Biochemist: The target is a DUF695 domain-containing protein from an unclassified Dyadobacter: MQSEFYPFQADDTRLYFDFLSVSPEKTIRKAVIFTPLSARKMFNLALVDVRPDGSVCDKTISNNGDFEKIMATVFQCVARFFEYYPWAQVYLQANTPARNRLYRIIISKELSQIKKYYEIYGTNDSVTEPFEVEKEYHHYIIKFKRI

The starting antibody Fv is: VH: QVQLPESGPRLVKPSETLSLTCSVSGESITTFRRYNTWIRQHPGKGLEWIGNIDYLGGPSYSPSLKTRLTISIDTSKNQFYLRLNSATAADTAVYYCARDAELIDPSGNTAIRMGVWGQGTTVTVSS VL: DIVMTQSPLSLPVTPGEPASISCRSSQSLVFSNGLIALDWYLQKPGQSPQLLIYLASNRVSGVPDRFSGSGSGTYFTLKISRVEAEDVGVYYCMQDFTEPDTFGQGTKVEIK

Backbone model:
């Protein structure tokens, strides 16, 4: 059974996705942004809050009790990204230790589902290896499993 | 510094498999974010991308060759390979291997682009 | 597939004079962050291709400053301000904005 996720919209390039995270107290506009890196065929994935003035914040983790629903939404955005860019690598690096720990927890929890369609790697000190539960990594690489 | 000698048979009979090896020296083939690429050039023609394999062993193939093509890596030998099944005369070409290199501009900004090329090897497919 | 079209295909030049090579892509090569997935290669006679200009406008270390790249969107230009005998060969543009990677047909620069 798939995890619940928010409805989202993509731009024509599928490099920008947005959705609304909703709680009884507030609504937060979120964006999932894929930005090409100077390394060939690699894109940075960022999850950001879009403030009312249009500015973005990537250092805050929403605590609406919906982090798992947000991450399920991000994985749906990743799926739509890979429909256009199946050859690409997605680079994911948290910009705070708290966010990095949350990414590790969610990836570990969902690893069997993720591995159905993706390869996921962690990198430490320039060594990249298949993701291992209970290991800490500086960043993560996601690739679509091609035939 | 980094060098990419190609090797393999120069003559291949029709219907047989064209097999080439690119040996990477001066850097580990698993160096982060490097792609390893095969390019060919038909006699008197321009350059054609065949496919690549990334530092994690993930291959990508040109759509026109995909059904006959395998690109693979052996990290213990620091080599990557091209296999093209069911060769025909249309596969006669100079075959190059190429590899990504880190480039640094005078301001210290870096990029990783396909900056290292082998010398090329001519493969003829003829009965 | 992105089609890369070069012009001219043959460019005879007199040493000391400028040369200009254009490359047109069938779709934009520019990402939203301004990154341009367009490189230029030179293949001198009897040699392997060598990377000359990367990401539209950056010279590889050791490439003379008489070479310059420019352009955005779907139109790109390589200029040689004063052609020298060592500049002869075939120039290729290449895109890696999307797979498959594709090259232009090549522009053969030769001395008149």
């Amino acid at each position: 059974m798939q995890s619940e996720f928010y409805p989202f919209q993509a731009d024509d390039t599928r490099l920008y996705f947005d959705f609304l995270s909703v709680s009884p107290e507030k609504t937060i506009r979120k964006a999932v942004i894929f930005t090409p890196l100077s390394a060939r065929k690699m894109f940075n994935l960022a999850l950001v809050d879009v403030r009312p003035d249009g500015s973005v914040c990537d250092k805050t983790i929403s605590n609406n009790g919906d982090f798992e629903k947000i991450m399920a939404t991000v994985f749906q955005c990743v799926a739509r990204f890979f429909e256009y860019y199946p050859w690409a690598q997605v680079y994911l690096q948290a910009n705070t230790p708290a966010r990095n720990r949350l990414y590790r927890i969610i990836i570990s929890k969902e690893l069997s589902q993720i591995k159905k369609y993706y390869e996921i790697y962690g990198t430490n000190d320039s060594v990249t290896e298949p993701f291992e539960v209970e290991k800490e990594y500086h960043h993560y690489i996601i690739k679509f499993k091609r035939i | 510094q980094v060098q990419l000698p190609e090797s393999g048979p120069r003559l291949v009979k029709p219907s047989e498999t064209l097999s080439l090896t690119c040996s990477v020296s001066g850097e580990s083939i698993t160096t982060f974010r490097r792609y390893n690429t095969w390019i060919r050039q038909h006699p008197g023609k321009g350059l054609e991308w065949i496919g690549n394999i990334d530092y994690l062993g993930g291959p990508s193939y040109s759509p026109s060759l995909k059904t006959r093509l395998t690109i693979s890596i052996d990290t213990s030998k620091n080599q990557f390979y091209l296999r093209l099944n069911s060769a025909t005369a249309a596969d006669t070409a100079v075959y190059y291997c190429a590899r990504d290199a880190e480039l640094i501009d005078p301001s210290g900004n870096t990029a990783i682009r396909m900056g290292v090329w082998g010398q090329g090897t001519t493969v003829t497919v003829s009965s | 597939d992105i089609v890369m079209t070069q012009s001219p295909l043959s460019l005879p030049v007199t040493p000391g004079e400028p040369a200009s090579i254009s490359c047109r892509s069938s779709q934009s090569l520019v990402f939203s962050n301004g990154l341009i997935a367009l490189d230029w290669y030179l293949q001198k006679p009897g040699q392997s291709p060598q990377l000359l200009i990367y990401l539209a406008s950056n010279r590889v270390s050791g490439v003379p400053d008489r070479f310059s790249g420019s352009g955005s969107g779907t139109y790109f230009t390589l200029k040689i301000s004063r052609v020298e005998a060592e500049d002869v060969g075939v120039y290729y543009c290449m895109q890696d904005f999307t797979e498959p990677d594709t090259f232009g047909q090549g522009t053969k620069v030769e001395i008149k």

Structural biologist: All structures and shifts in binding here come from a computational model that assesses predicted interfaces, not from measurements.

Biochemist: Numbering each chain sequentially, what comes of HC Y to S at position 55 with P to G at 59?

Structural biologist: The design is predicted to bind far more weakly. HC Y55 originally hydrogen-bonds to target Q89, while HC P59 grazes target R146. The new complex cannot be placed reliably, so lost reach and a looser loop are only possible causes.

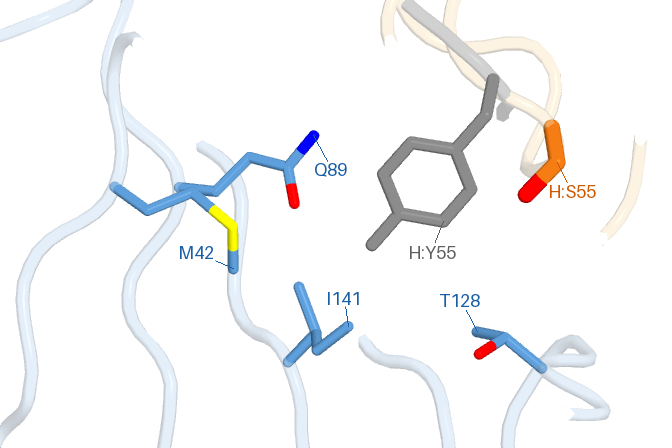
HC Y to S at position 55 near target M42, Q89 and T128, with the old side chain gray, the new orange and the target blue. Throughout, dashed lines are the polar contacts of just the one model drawn; the text follows the consensus of the predictions, so the two can differ.

Biochemist: And HC G to S at position 58, with LC F to Y at 31 and A to W at 37?

Structural biologist: Together they are predicted to be neutral. HC S58 gains a hydrogen bond to target K143, LC Y31 keeps phenylalanine's contacts with target L15, P36 and F43, and LC W37 reaches P36. These additions bring no clear benefit, so the start remains the running best.

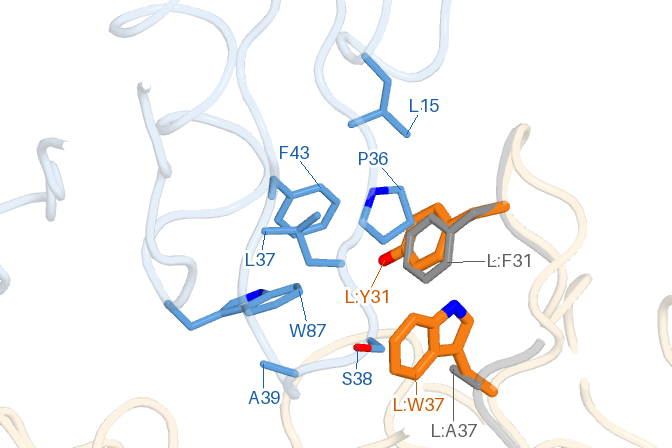
LC F to Y at position 31 and A to W at 37, with target L15, P36 and F43.

Biochemist: What about LC N to W at position 33 and T to V at 98?

Structural biologist: Much weaker binding is predicted. LC N33 originally sits against target T35 and P36, hydrogen-bonding to the P36 backbone; LC T98 brushes target W87. Tryptophan may be too bulky, but no dependable structure emerges to show it.

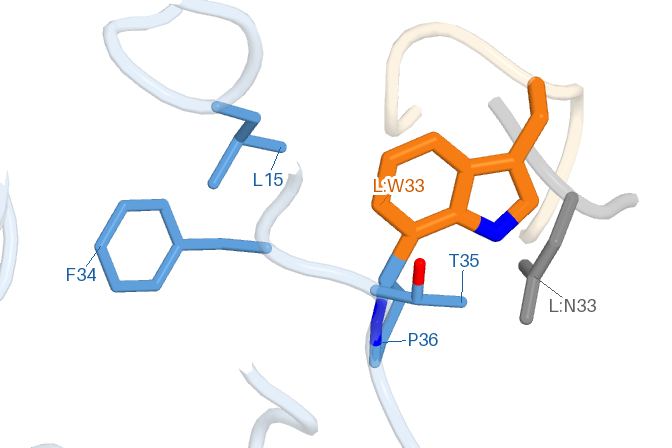
LC N to W at position 33, with target T35 and P36.

Biochemist: Suppose HC takes Y to E at position 35, and LC N to I at 33?

Structural biologist: That is predicted to be deleterious. HC Y35 lies against target K41 and hydrogen-bonds to Q89; glutamate only skims R40 and Q89. LC I33 still contacts target T35 and P36, but its side chain cannot hydrogen-bond. Either loss could matter.

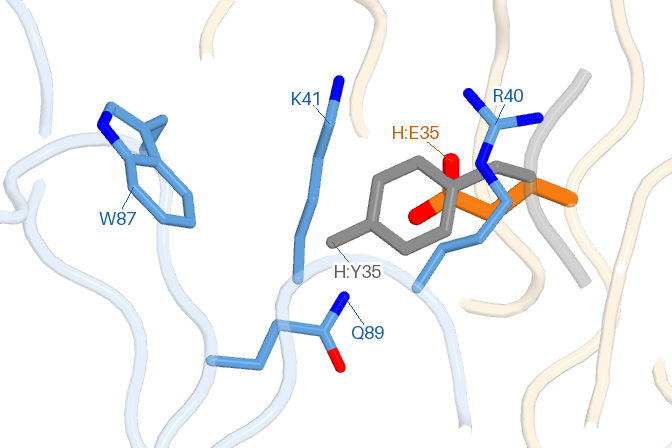
HC Y to E at position 35, with target R40, K41 and Q89.

Biochemist: How about HC L to E at position 56 with LC D to L at 96?

Structural biologist: The pair is predicted to bind more weakly. HC L56 covers target Y121 and T128; glutamate keeps only Y121 and approaches the like-charged E119. LC L96 touches target R40 without aspartate's salt bridge. Both changes plausibly worsen the charge match.

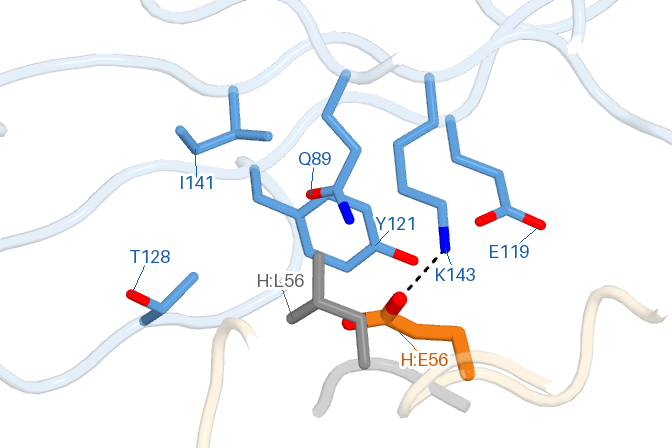
HC L to E at position 56, with target E119, Y121 and T128.

Biochemist: Next, HC R to G at position 33 and G to S at 58, with LC F to Y at 31?

Structural biologist: This design is predicted to bind more tightly and becomes the running best. Glycine gives up most of arginine's contact with target A39 and M42, while neighboring HC F32 gains M42 and Y91. HC S58 hydrogen-bonds to target K143; LC Y31 keeps target P36 and F43 but loses L15. Removing arginine may let the loop settle, though no design tests it alone.

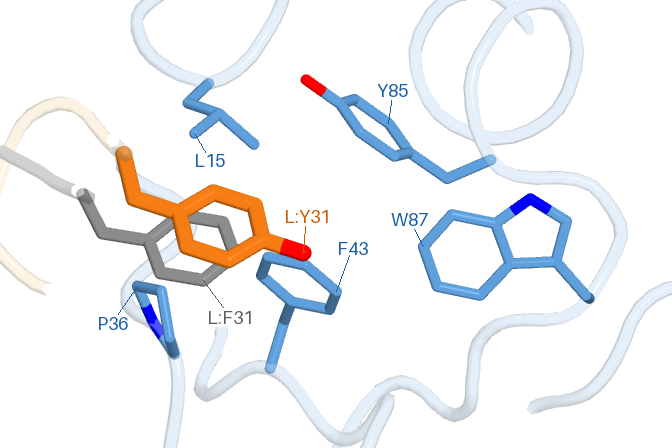
LC F to Y at position 31, with target L15, P36 and F43.

Biochemist: From there, HC D to W at positions 54 and 100, plus LC L to M at 35?

Structural biologist: The set is predicted to be strongly deleterious, with no trustworthy binding arrangement. HC D54 and D100 ordinarily form salt bridges with target K143 and R40 respectively, which tryptophan cannot replace. LC L35 has only marginal contact with target P36.

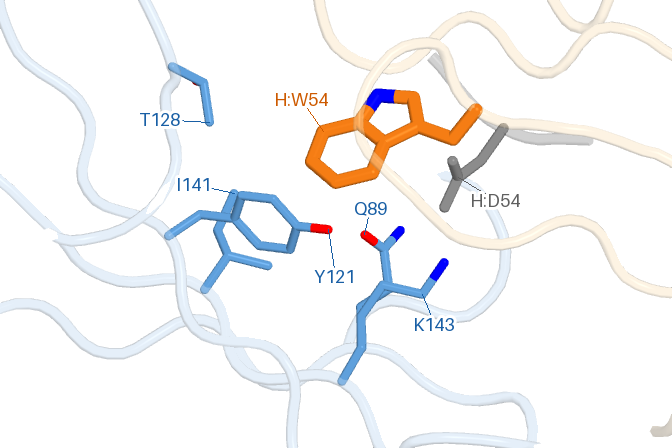
HC D to W at position 54, with target Q89 and K143.

Biochemist: And HC D to S at position 54 with L to I at 56?

Structural biologist: Predicted binding weakens. Serine loses aspartate's bonds to target Q89 and K143, and HC Y55 also releases Q89. Isoleucine keeps leucine's partners, target Y121 and T128, and adds K143, so the lost polar contacts seem the likelier cause.

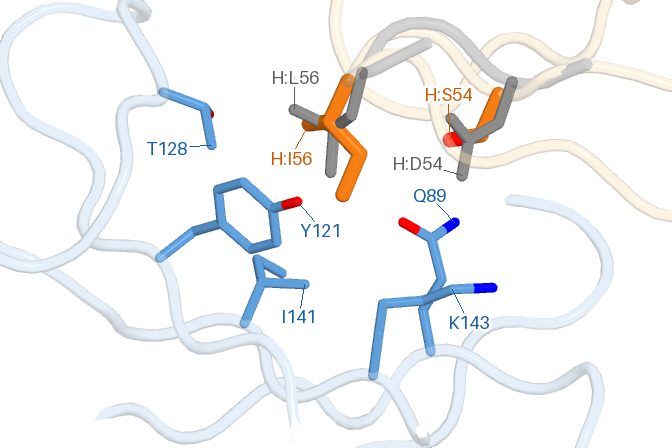
HC L to I at position 56 and D to S at 54, with target Q89, Y121 and K143.

Biochemist: What of HC F to W at position 32 and LC D to N at 96?

Structural biologist: They are predicted to be deleterious. The larger ring keeps target M42 and Y91 but trades I141 for A39. Asparagine resembles aspartate in shape yet lacks its charge, and the salt bridge to target R40 disappears.

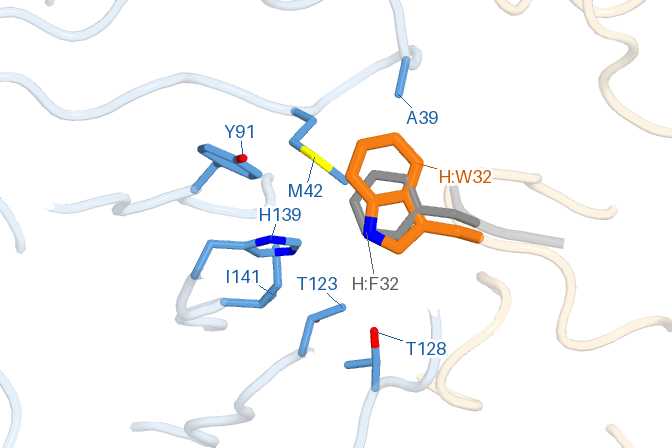
HC F to W at position 32, with target A39, M42, Y91 and I141.

Biochemist: Then LC T to G at position 98 and P to L at 100?

Structural biologist: Tighter binding is predicted, making this the running best. LC 98 exchanges contact with target W87 for a backbone hydrogen bond to K41, which LC L100 now brushes, unlike proline. Adding glycine and removing proline may free CDR-L3 to fit better, apparently outweighing lost HC hydrogen bonds to target S38 and R146.

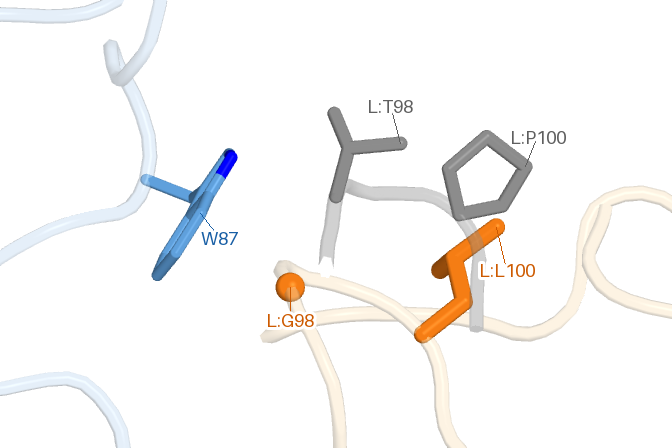
LC T to G at position 98 and P to L at 100, with target W87.

Biochemist: Now HC F to K at position 32 and Y to H at 55, with LC G to E at 98?

Structural biologist: The combination is predicted to bind more weakly. Lysine gains a backbone bond to target S126 but loses phenylalanine's contacts with M42 and H139. Histidine keeps target T128 but loses Q89. LC E98 retains the bond to target K41 and adds W87, so the HC changes look more suspect.

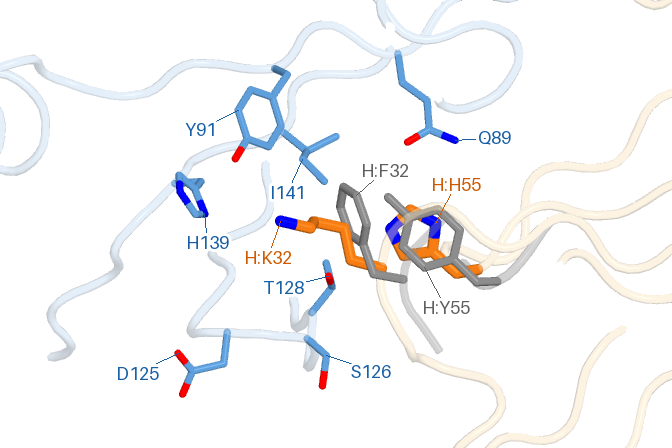
HC F to K at position 32 and Y to H at 55, with target Q89, Y91 and S126.

Biochemist: What follows from HC D to E at position 100 and A to D at 111, with LC D to H at 96?

Structural biologist: The effect is predicted to be deleterious. HC E100 preserves the salt bridge to target R40, and HC D111 meets target S38 more closely than alanine. LC H96, however, loses aspartate's hold on target R40 and K41, the likeliest cost.

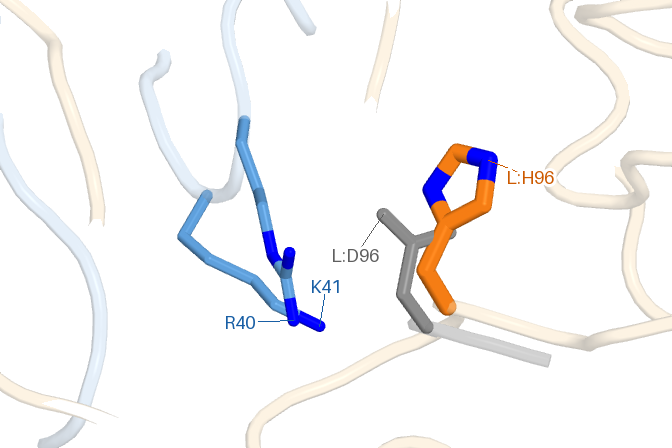
LC D to H at position 96, with target R40 and K41.

Biochemist: And HC S to W at position 58 with LC A to W at 37?

Structural biologist: This pair is predicted to be beneficial and becomes the running best. HC W58 replaces serine's bond to target K143 with contact along E119 and K143, plus a hydrogen bond to Y121. Its broad ring probably suits those long side chains. LC W37 lightly touches target P36 through R40, where alanine had no steady contact, and may also contribute.

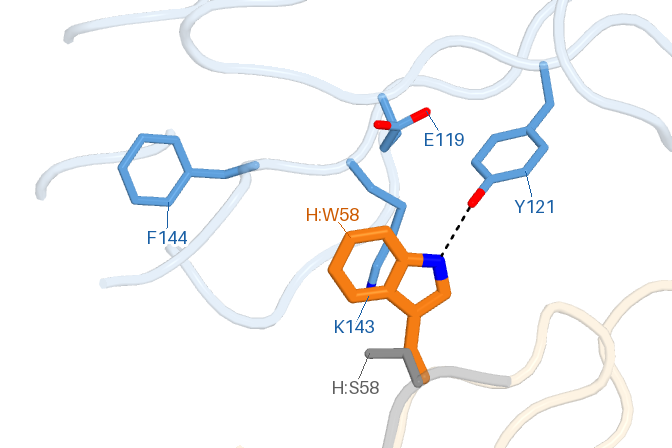
HC S to W at position 58, with target E119, Y121 and K143.

Biochemist: What about HC Y to R at position 55, with LC S to A at 32 and F to L at 97?

Structural biologist: The design is predicted to bind far more weakly. Arginine hydrogen-bonds to target T128 but abandons tyrosine's contacts with Q89, and HC I112 loses its backbone bond to target S38. LC A32 drops a faint contact with target L15; LC 97 stays peripheral. With other HC residues gaining bonds to Q89, the contacts don't fully explain so large a decline.

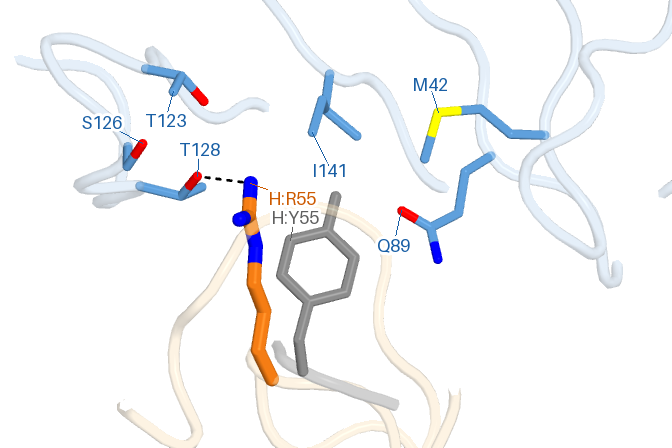
HC Y to R at position 55, with target Q89 and T128.

Biochemist: Which design is best overall?

Structural biologist: It carries HC R to G at position 33 and G to W at 58, with LC F to Y at 31, A to W at 37, T to G at 98 and P to L at 100. It is predicted to bind far more tightly than the start: VH: QVQLPESGPRLVKPSETLSLTCSVSGESITTFGRYNTWIRQHPGKGLEWIGNIDYLGWPSYSPSLKTRLTISIDTSKNQFYLRLNSATAADTAVYYCARDAELIDPSGNTAIRMGVWGQGTTVTVSS VL: DIVMTQSPLSLPVTPGEPASISCRSSQSLVYSNGLIWLDWYLQKPGQSPQLLIYLASNRVSGVPDRFSGSGSGTYFTLKISRVEAEDVGVYYCMQDFGELDTFGQGTKVEIK

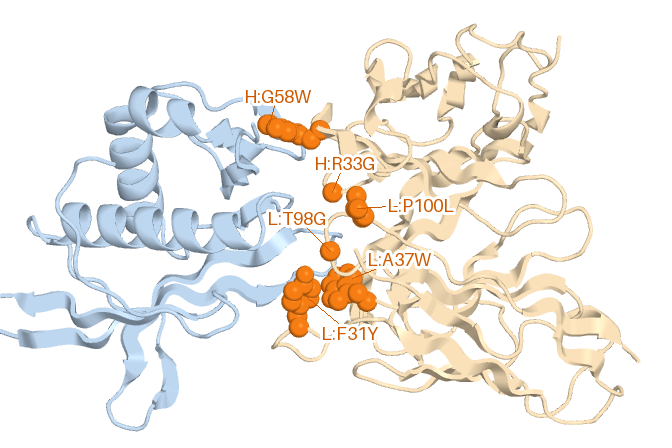
The final complex, with the target pale blue, the binder pale orange and changed side chains as orange spheres.

Biochemist: So what does this target want?

Structural biologist: Though changes come in groups, the predictions favor acids at HC 100 and LC 96 and 101 around target R40 and K41, and at LC 99 facing target R146. They favor HC F32 against target M42, Y91 and I141, HC Y35 beside K41, HC Y55 at Q89, and hydrophobic HC L56 and W58 around Y121. LC Y31 and N33 hold target P36, while glycines at HC 33 and LC 98 may ease the fit. They disfavor removing the aspartates at HC 54 or LC 96, replacing HC Y55 or LC N33, and placing an acid near target E119.